Client: The site I'm looking at on ferrous iron transport protein A, from Pseudomonadota, has a tyrosine on a helix beside a strand. How does a nanobody engage it? Here are the sequences.

Target: MTMKRKPHTQHPPHRRSAPDTLRGVRPGALTRIAGFAADTAGDLRERLLAYGLIPGQTLRVLAQRPLTVVQIEHTELALEDILAACVEVEAAPDAAA

Starting nanobody: QVQLVESGGGSVQAGGSLRLSCAASGKTSSLYAVGWFRQAPGKEREGVAALFIGYGVAYYADSVKGRFTVSLDNAKNTVYLQMNSLKPEDTALYYCAAIDDNAIAISRPSSYLYWGQGTQVTVSA

This is the structural model for those sequences.
Amino acid sequence: MTMKRKPHTQHPPHRRSAPDTLRGVRPGALTRIAGFAADTAGDLRERLLAYGLIPGQTLRVLAQRPLTVVQIEHTELALEDILAACVEVEAAPDAAA
Amino acid sequence: QVQLVESGGGSVQAGGSLRLSCAASGKTSSLYAVGWFRQAPGKEREGVAALFIGYGVAYYADSVKGRFTVSLDNAKNTVYLQMNSLKPEDTALYYCAAIDDNAIAISRPSSYLYWGQGTQVTVSA
């Protein structure tokens, strides 16, 4: 049996002047979870919450492309880009400004 | 629904090389990632490397980066771990593991659903 490359999930690209979702955050940057896109399926929302992608949580994006990799405290979490696009973000709190 | 069988373990002197194989069978087309883990006596199981199949990218623990390489032979449904410049501290039981979910904590064993039986690697000084 041959392992196959998974097909890319079609999701319209969304370009913004500032990141509104986790997918758009520059590698190396800190950000904070604001919530989930309105059309996020309930079971997907539950899974993302279980991984620690909770509104108010600060995280650092380690990589984009081909996967969004983030660090939440001591855990590195790899997300397919369509999942990262469902996670809305806001400016991280400026603990030190 | 996926079976994993490791092979290629053995004994080698420090500085040597081994290549481990993880042969997958069953419903392998759904697999998202294959990870390699190891457990030395008296220690916790730790992540060594992971390959994200659809994306062709690999992640490595710092302790093995530059020495170990993970690769896929898609025709044989087999993932390899090439281990070079082996050290005595690499001595462990090595496992491959796999998952068919599109979110994963890369080095956490609980993120992986399918596990092989393990293959022993022993590196003498």

Consultant: All the structures and binding effects we discuss are predicted by computation, not measured. Numbering runs sequentially along each chain, with no antibody scheme. That tyrosine is the target's Y51, and it hydrogen bonds to the binder's CDR3 backbone. CDR3 also pairs with the target strand at E76 and A78, and with E80 just beyond. CDR2 covers the target's P66 and L67, while CDR1 and the framework meet its N-terminal tail. Each trial is compared with the baseline, the best design so far.

Client: What does the binder swap V57E do?

Consultant: It comes out behind in the prediction. V57, in CDR2, rests against the target's P66, and with glutamate there is no reliable pose. A charged group is probably a poor partner for the nonpolar proline ring.

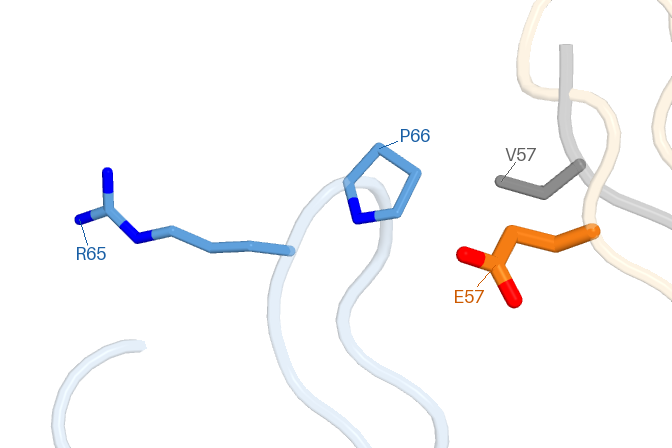
V57E near the target's R65 and P66, with the old side chain gray, the new one orange and target residues blue. Dashes in these pictures mark polar contacts in a single prediction; the discussion ignores those that don't recur across predictions.

Client: And F52Y, also in CDR2?

Consultant: That scores below the baseline. F52 lies against the target's L67 and A78, whereas the tyrosine variant has no dependable placement. The added hydroxyl may find neither room nor a partner on that nonpolar patch.

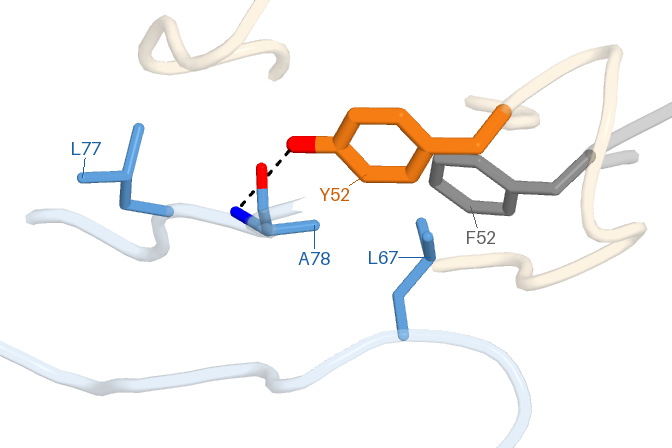
F52Y with the target's L67, L77 and A78.

Client: What about S30V in CDR1?

Consultant: It comes out about level, so the baseline stays. Neither serine nor valine holds a steady contact with the target. The pose shifts, adding hydrogen bonds from the binder's Y32 to the target's E80 and from its D101 to Y51, while some packing on the tail is lost. Those changes may offset each other.

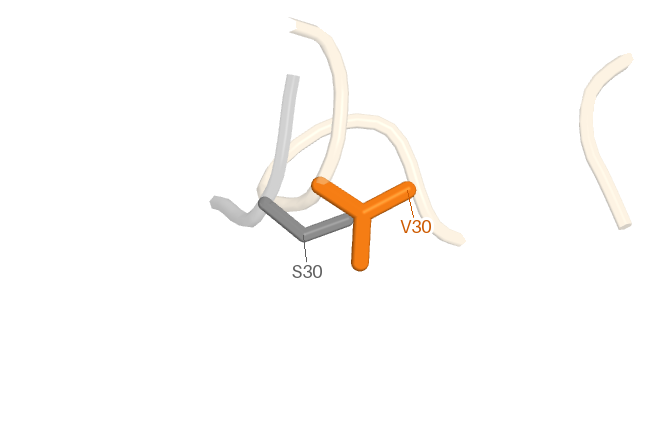
S30V, with no target residue near enough to draw.

Client: How does the pair Y32L/Y59V fare?

Consultant: Together they are computed to be unfavorable. Y32 in CDR1 touches the target's L67, and Y59 in CDR2 touches its V69. With both rings replaced by smaller side chains, the binder has no trustworthy pose. Lost surface coverage is a plausible cause, but neither swap can be blamed individually.

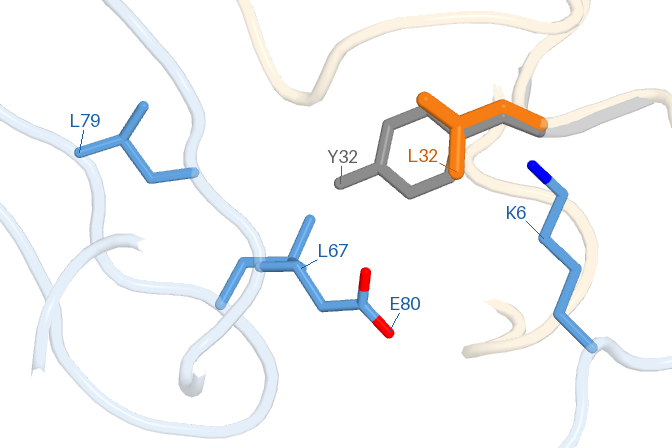
Y32L with the target's K6, L67, L79 and E80, the variant superimposed on the earlier pose.

Client: What happens with A103I in CDR3?

Consultant: It comes out far ahead in the prediction and becomes the baseline. Alanine touches the target's L79 and makes the backbone hydrogen bond to Y51. Isoleucine instead reaches R47, L48, Y51 and L83 on the target's helices. It seems to fill a largely hydrophobic hollow that a methyl group leaves open, and burying such surface is generally favorable. The pose also shifts, giving up some packing on the target's T2 and M3.

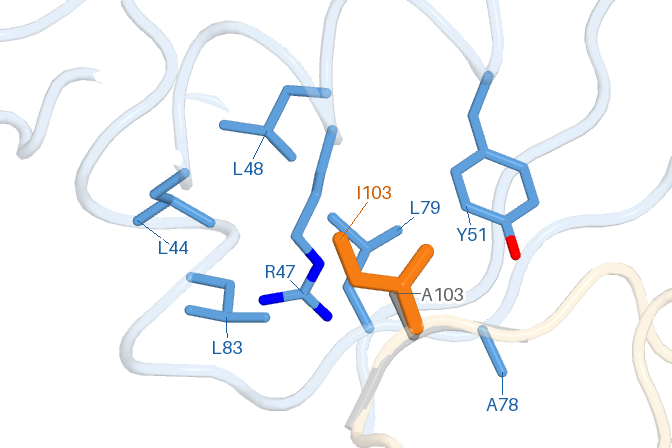
A103I among the target's L44, R47, L48, Y51, A78, L79 and L83.

Client: And its neighbor, I104V?

Consultant: This scores above the baseline and is carried forward with A103I. Both residues make the same backbone hydrogen bond to the target's A78, so the differences lie elsewhere. The binder's Y32 gains a bond to the A78 backbone, and its N102 trades a side-chain bond to E80 for a backbone pairing. I103 moves its packing from the target's R47 to L79. Valine keeps the branched shape that suits a strand, and being smaller may let the loop seat better.

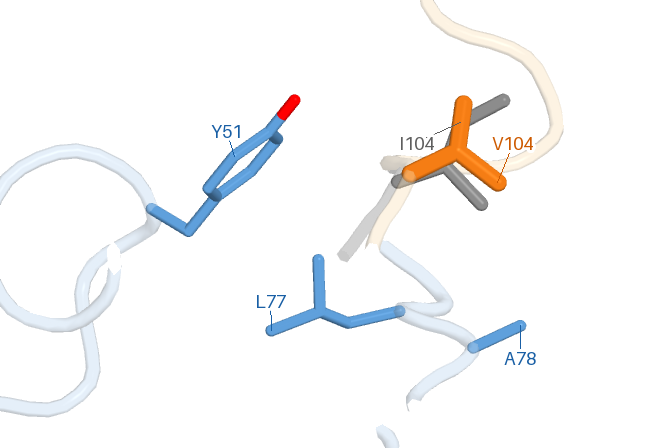
I104V with the target's Y51, L77 and A78, the old binder superimposed on the new pose.

Client: What does V104R do at the same position?

Consultant: It falls far behind in the prediction. Where valine pairs with the backbone of the target's A78, arginine leaves the complex without a credible pose. A long, charged side chain may be hard to accommodate where the two backbones come so close.

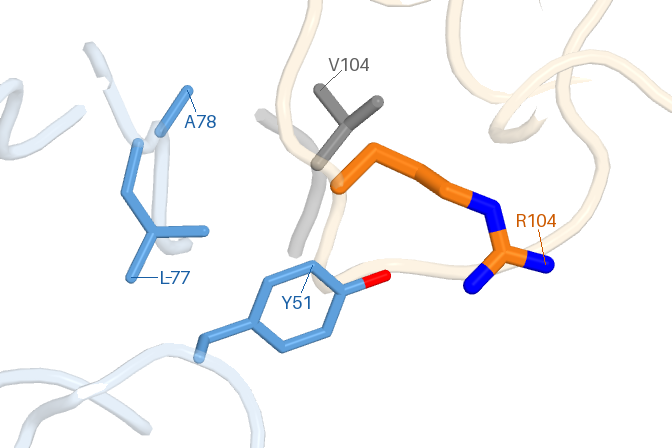
V104R with the target's Y51, L77 and A78.

Client: Further along CDR3, how about I106L?

Consultant: The swap is computed to be strongly unfavorable. Like isoleucine, leucine bonds to the backbone of the target's E76 and packs against E76 and A78, so its own contacts don't explain the drop. The pose moves, though. The binder's Y32 loses L67 and A78, and its I103 loses the hydrogen bond to Y51, despite some new contacts elsewhere. Moving the branch point may change how the loop sits.

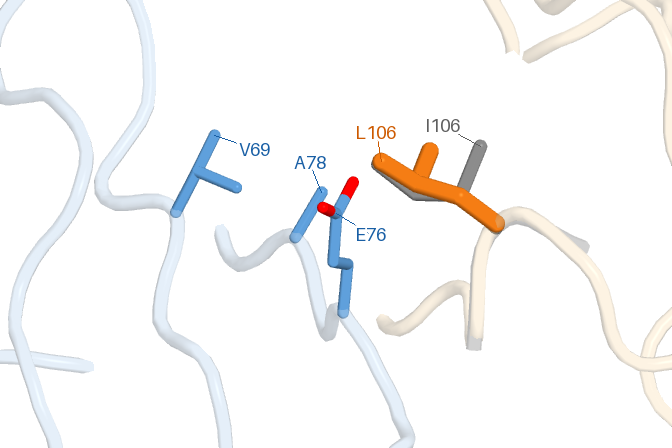
I106L with the target's V69, E76 and A78.

Client: And I106M?

Consultant: Methionine also scores far below the baseline. It keeps isoleucine's contacts with the target's E76 and A78, but the pose shifts again. The binder's Y32 loses the same partners, and N102 reverts from backbone pairing with E80 to a side-chain bond. A flexible, unbranched chain may hold the strand less well, even with the same neighbors.

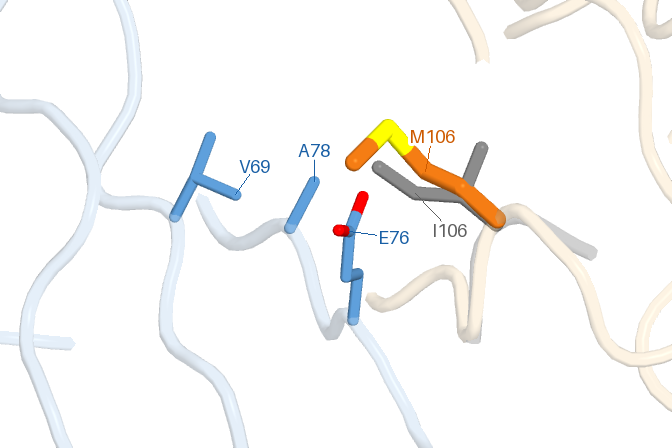
I106M with the target's V69, E76 and A78.

Client: Back in CDR2, what comes of G54H?

Consultant: The prediction puts it behind. Glycine only grazes the target's R5 and P7, and histidine finds no lasting contact. The binder shifts, losing the hold of Y32 on L67 and A78 and the backbone pairing of N102 with E80. Glycine may allow a loop shape that histidine resists.

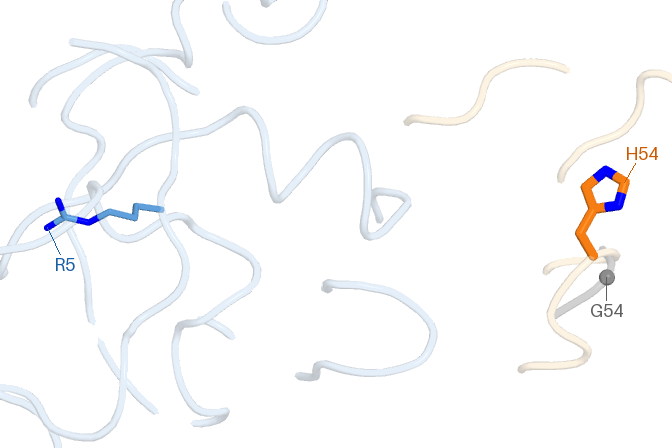
G54H near the target's R5.

Client: How does I106T compare?

Consultant: It comes out far behind in the prediction. Threonine retains the backbone bond to the target's E76, but isoleucine's packing against E76 and A78 is gone. Threonine branches at the same carbon as isoleucine, yet is smaller and polar. Taken with leucine and methionine, this suggests the position needs both early branching and nonpolar bulk.

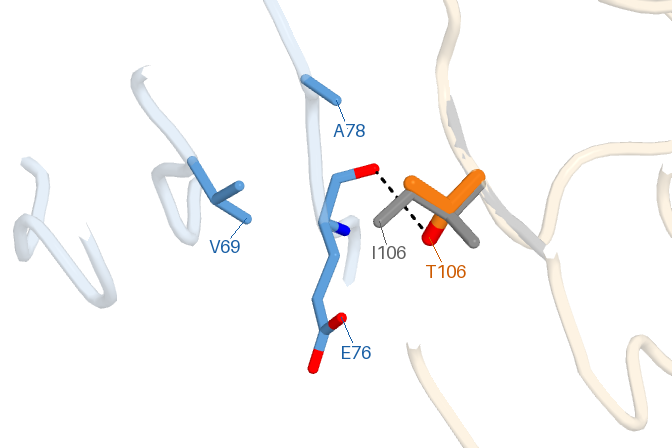
I106T with the target's V69, E76 and A78.

Client: What about A105P, in the same stretch of CDR3?

Consultant: Proline scores below the baseline. Alanine touches the target's Y51, and proline touches L77 as well. Elsewhere, new hydrogen bonds form to E80 and Y51, but the binder's Y32 leaves L67 and A78, and N102 loses its backbone pairing with E80. Proline's rigid ring probably strains this strand-like segment, so the extra contact doesn't pay.

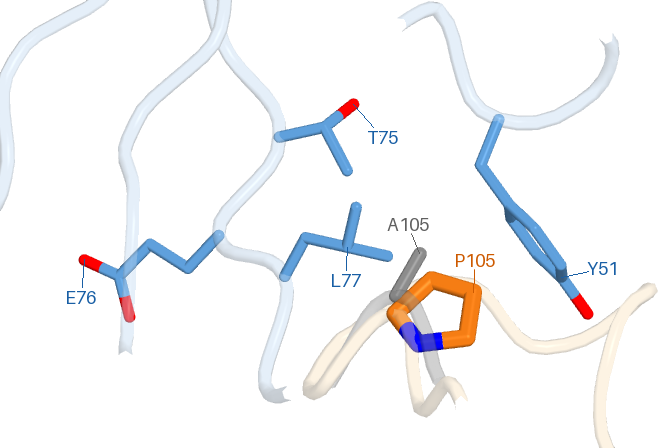
A105P with the target's Y51, T75, E76 and L77.

Client: And V104K?

Consultant: Lysine is computed to be strongly unfavorable. Valine's backbone bond to the target's A78 gives way to a complex with no reliable pose, as with arginine. Both results suggest that this position suits a compact, uncharged residue.

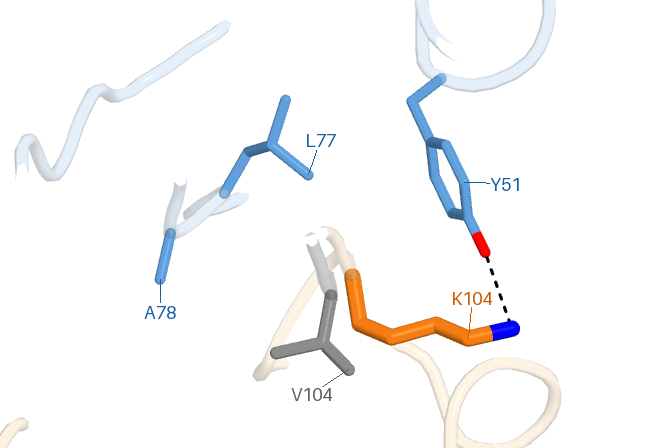
V104K with the target's Y51, L77 and A78.

Client: What does F52W do in CDR2?

Consultant: It scores far below the baseline. Tryptophan covers the target's L67 and A78 just as phenylalanine does, but the binder's Y32 loses its contacts with those same residues. The larger ring may crowd Y32 out. Since tyrosine also falls behind, phenylalanine seems to be about as much as this spot accepts.

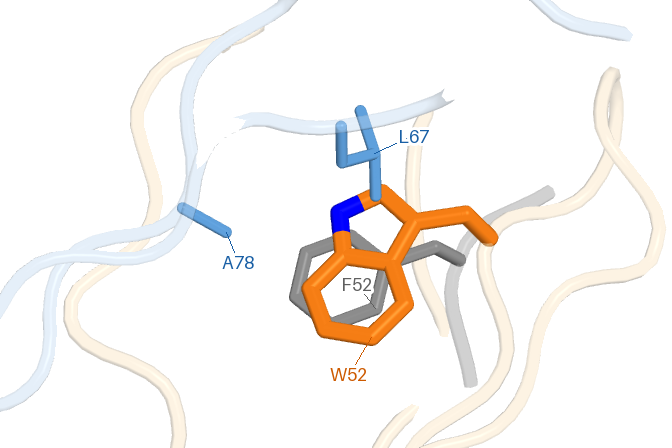
F52W with the target's L67 and A78.

Client: How does Y32F/R108K fare?

Consultant: The pair comes out ahead in the prediction and becomes the baseline. In CDR1, F32 keeps the tyrosine's packing on the target's R5, L67 and E80 but lacks its hydrogen bond to the A78 backbone. In CDR3, K108 rests against the target's T75, where arginine makes a hydrogen bond. The contacts don't explain the gain, and neither swap can take the credit alone. Those hydrogen bonds do appear dispensable, perhaps because they barely repay the cost of shedding water.

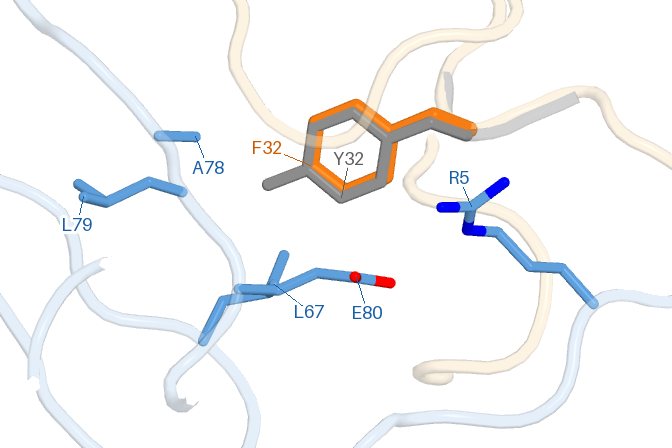
Y32F with the target's R5, L67, A78, L79 and E80.

Client: And I53Q, in CDR2?

Consultant: It scores about even with the baseline, which stays as it is. Isoleucine lies against the target's M3, K4 and R5, while glutamine has no steady partner. The binder's S30, L31 and Y55 lose tail contacts too. With so little predicted effect, that part of the interface probably contributes little.

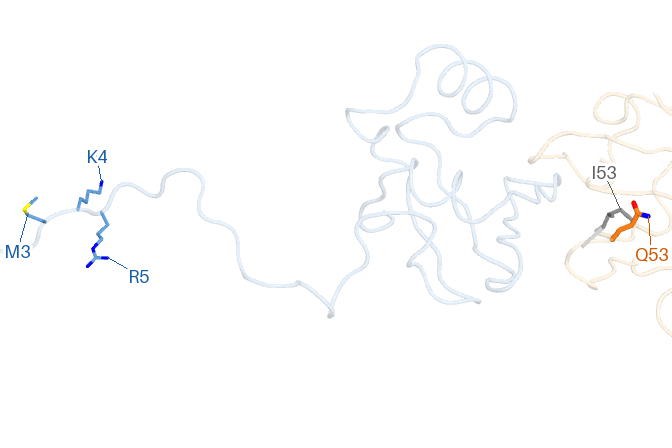
I53Q with the target's M3, K4 and R5.

Client: Which design is best overall?

Consultant: The one carrying Y32F/A103I/I104V/R108K. It scores far above the starting nanobody, and its interface is predicted with confidence.

Its sequence is: QVQLVESGGGSVQAGGSLRLSCAASGKTSSLFAVGWFRQAPGKEREGVAALFIGYGVAYYADSVKGRFTVSLDNAKNTVYLQMNSLKPEDTALYYCAAIDDNIVAISKPSSYLYWGQGTQVTVSA

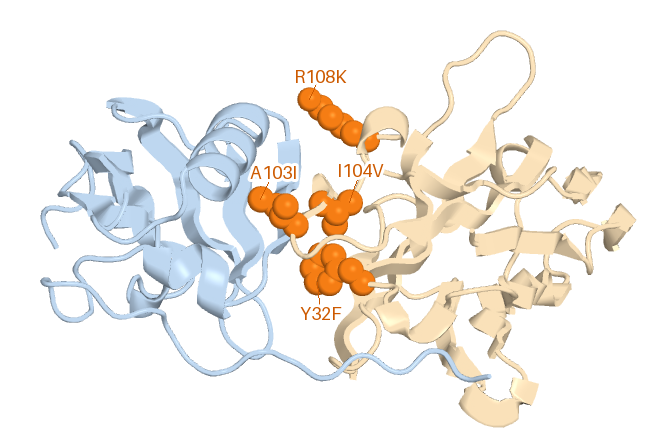
The whole final complex, with the target pale blue, the binder pale orange and the side chains that differ from the start as orange spheres.

Client: So what does this target want from a binder?

Consultant: The predictions favor a CDR3 that pairs its backbone with the target's E76, A78 and E80 and puts a sizeable hydrophobic side chain beside Y51. That is the binder's I103, the largest gain, which ends up against the target's Y51, L77, L79 and L83. Along that stretch they favor compact valine at 104, alanine at 105 and isoleucine at 106. The binder's D101 and N102 keep polar contacts with the target's R47, though no swap tests them.

Around the target's P66 and L67, they favor phenylalanine at binder position 52 and valine at 57, with glycine at 54 in the same loop. An aromatic ring at 32 fits too, with phenylalanine favored in combination with K108. Binder positions 30 and 53, toward the target's tail, look tolerant.

The swaps to avoid, by these predictions, are long positive side chains at 104, proline at 105, leucine, methionine or threonine at 106, larger rings at 52, histidine at 54, glutamate at 57, and shrinking the rings at 32 and 59 together.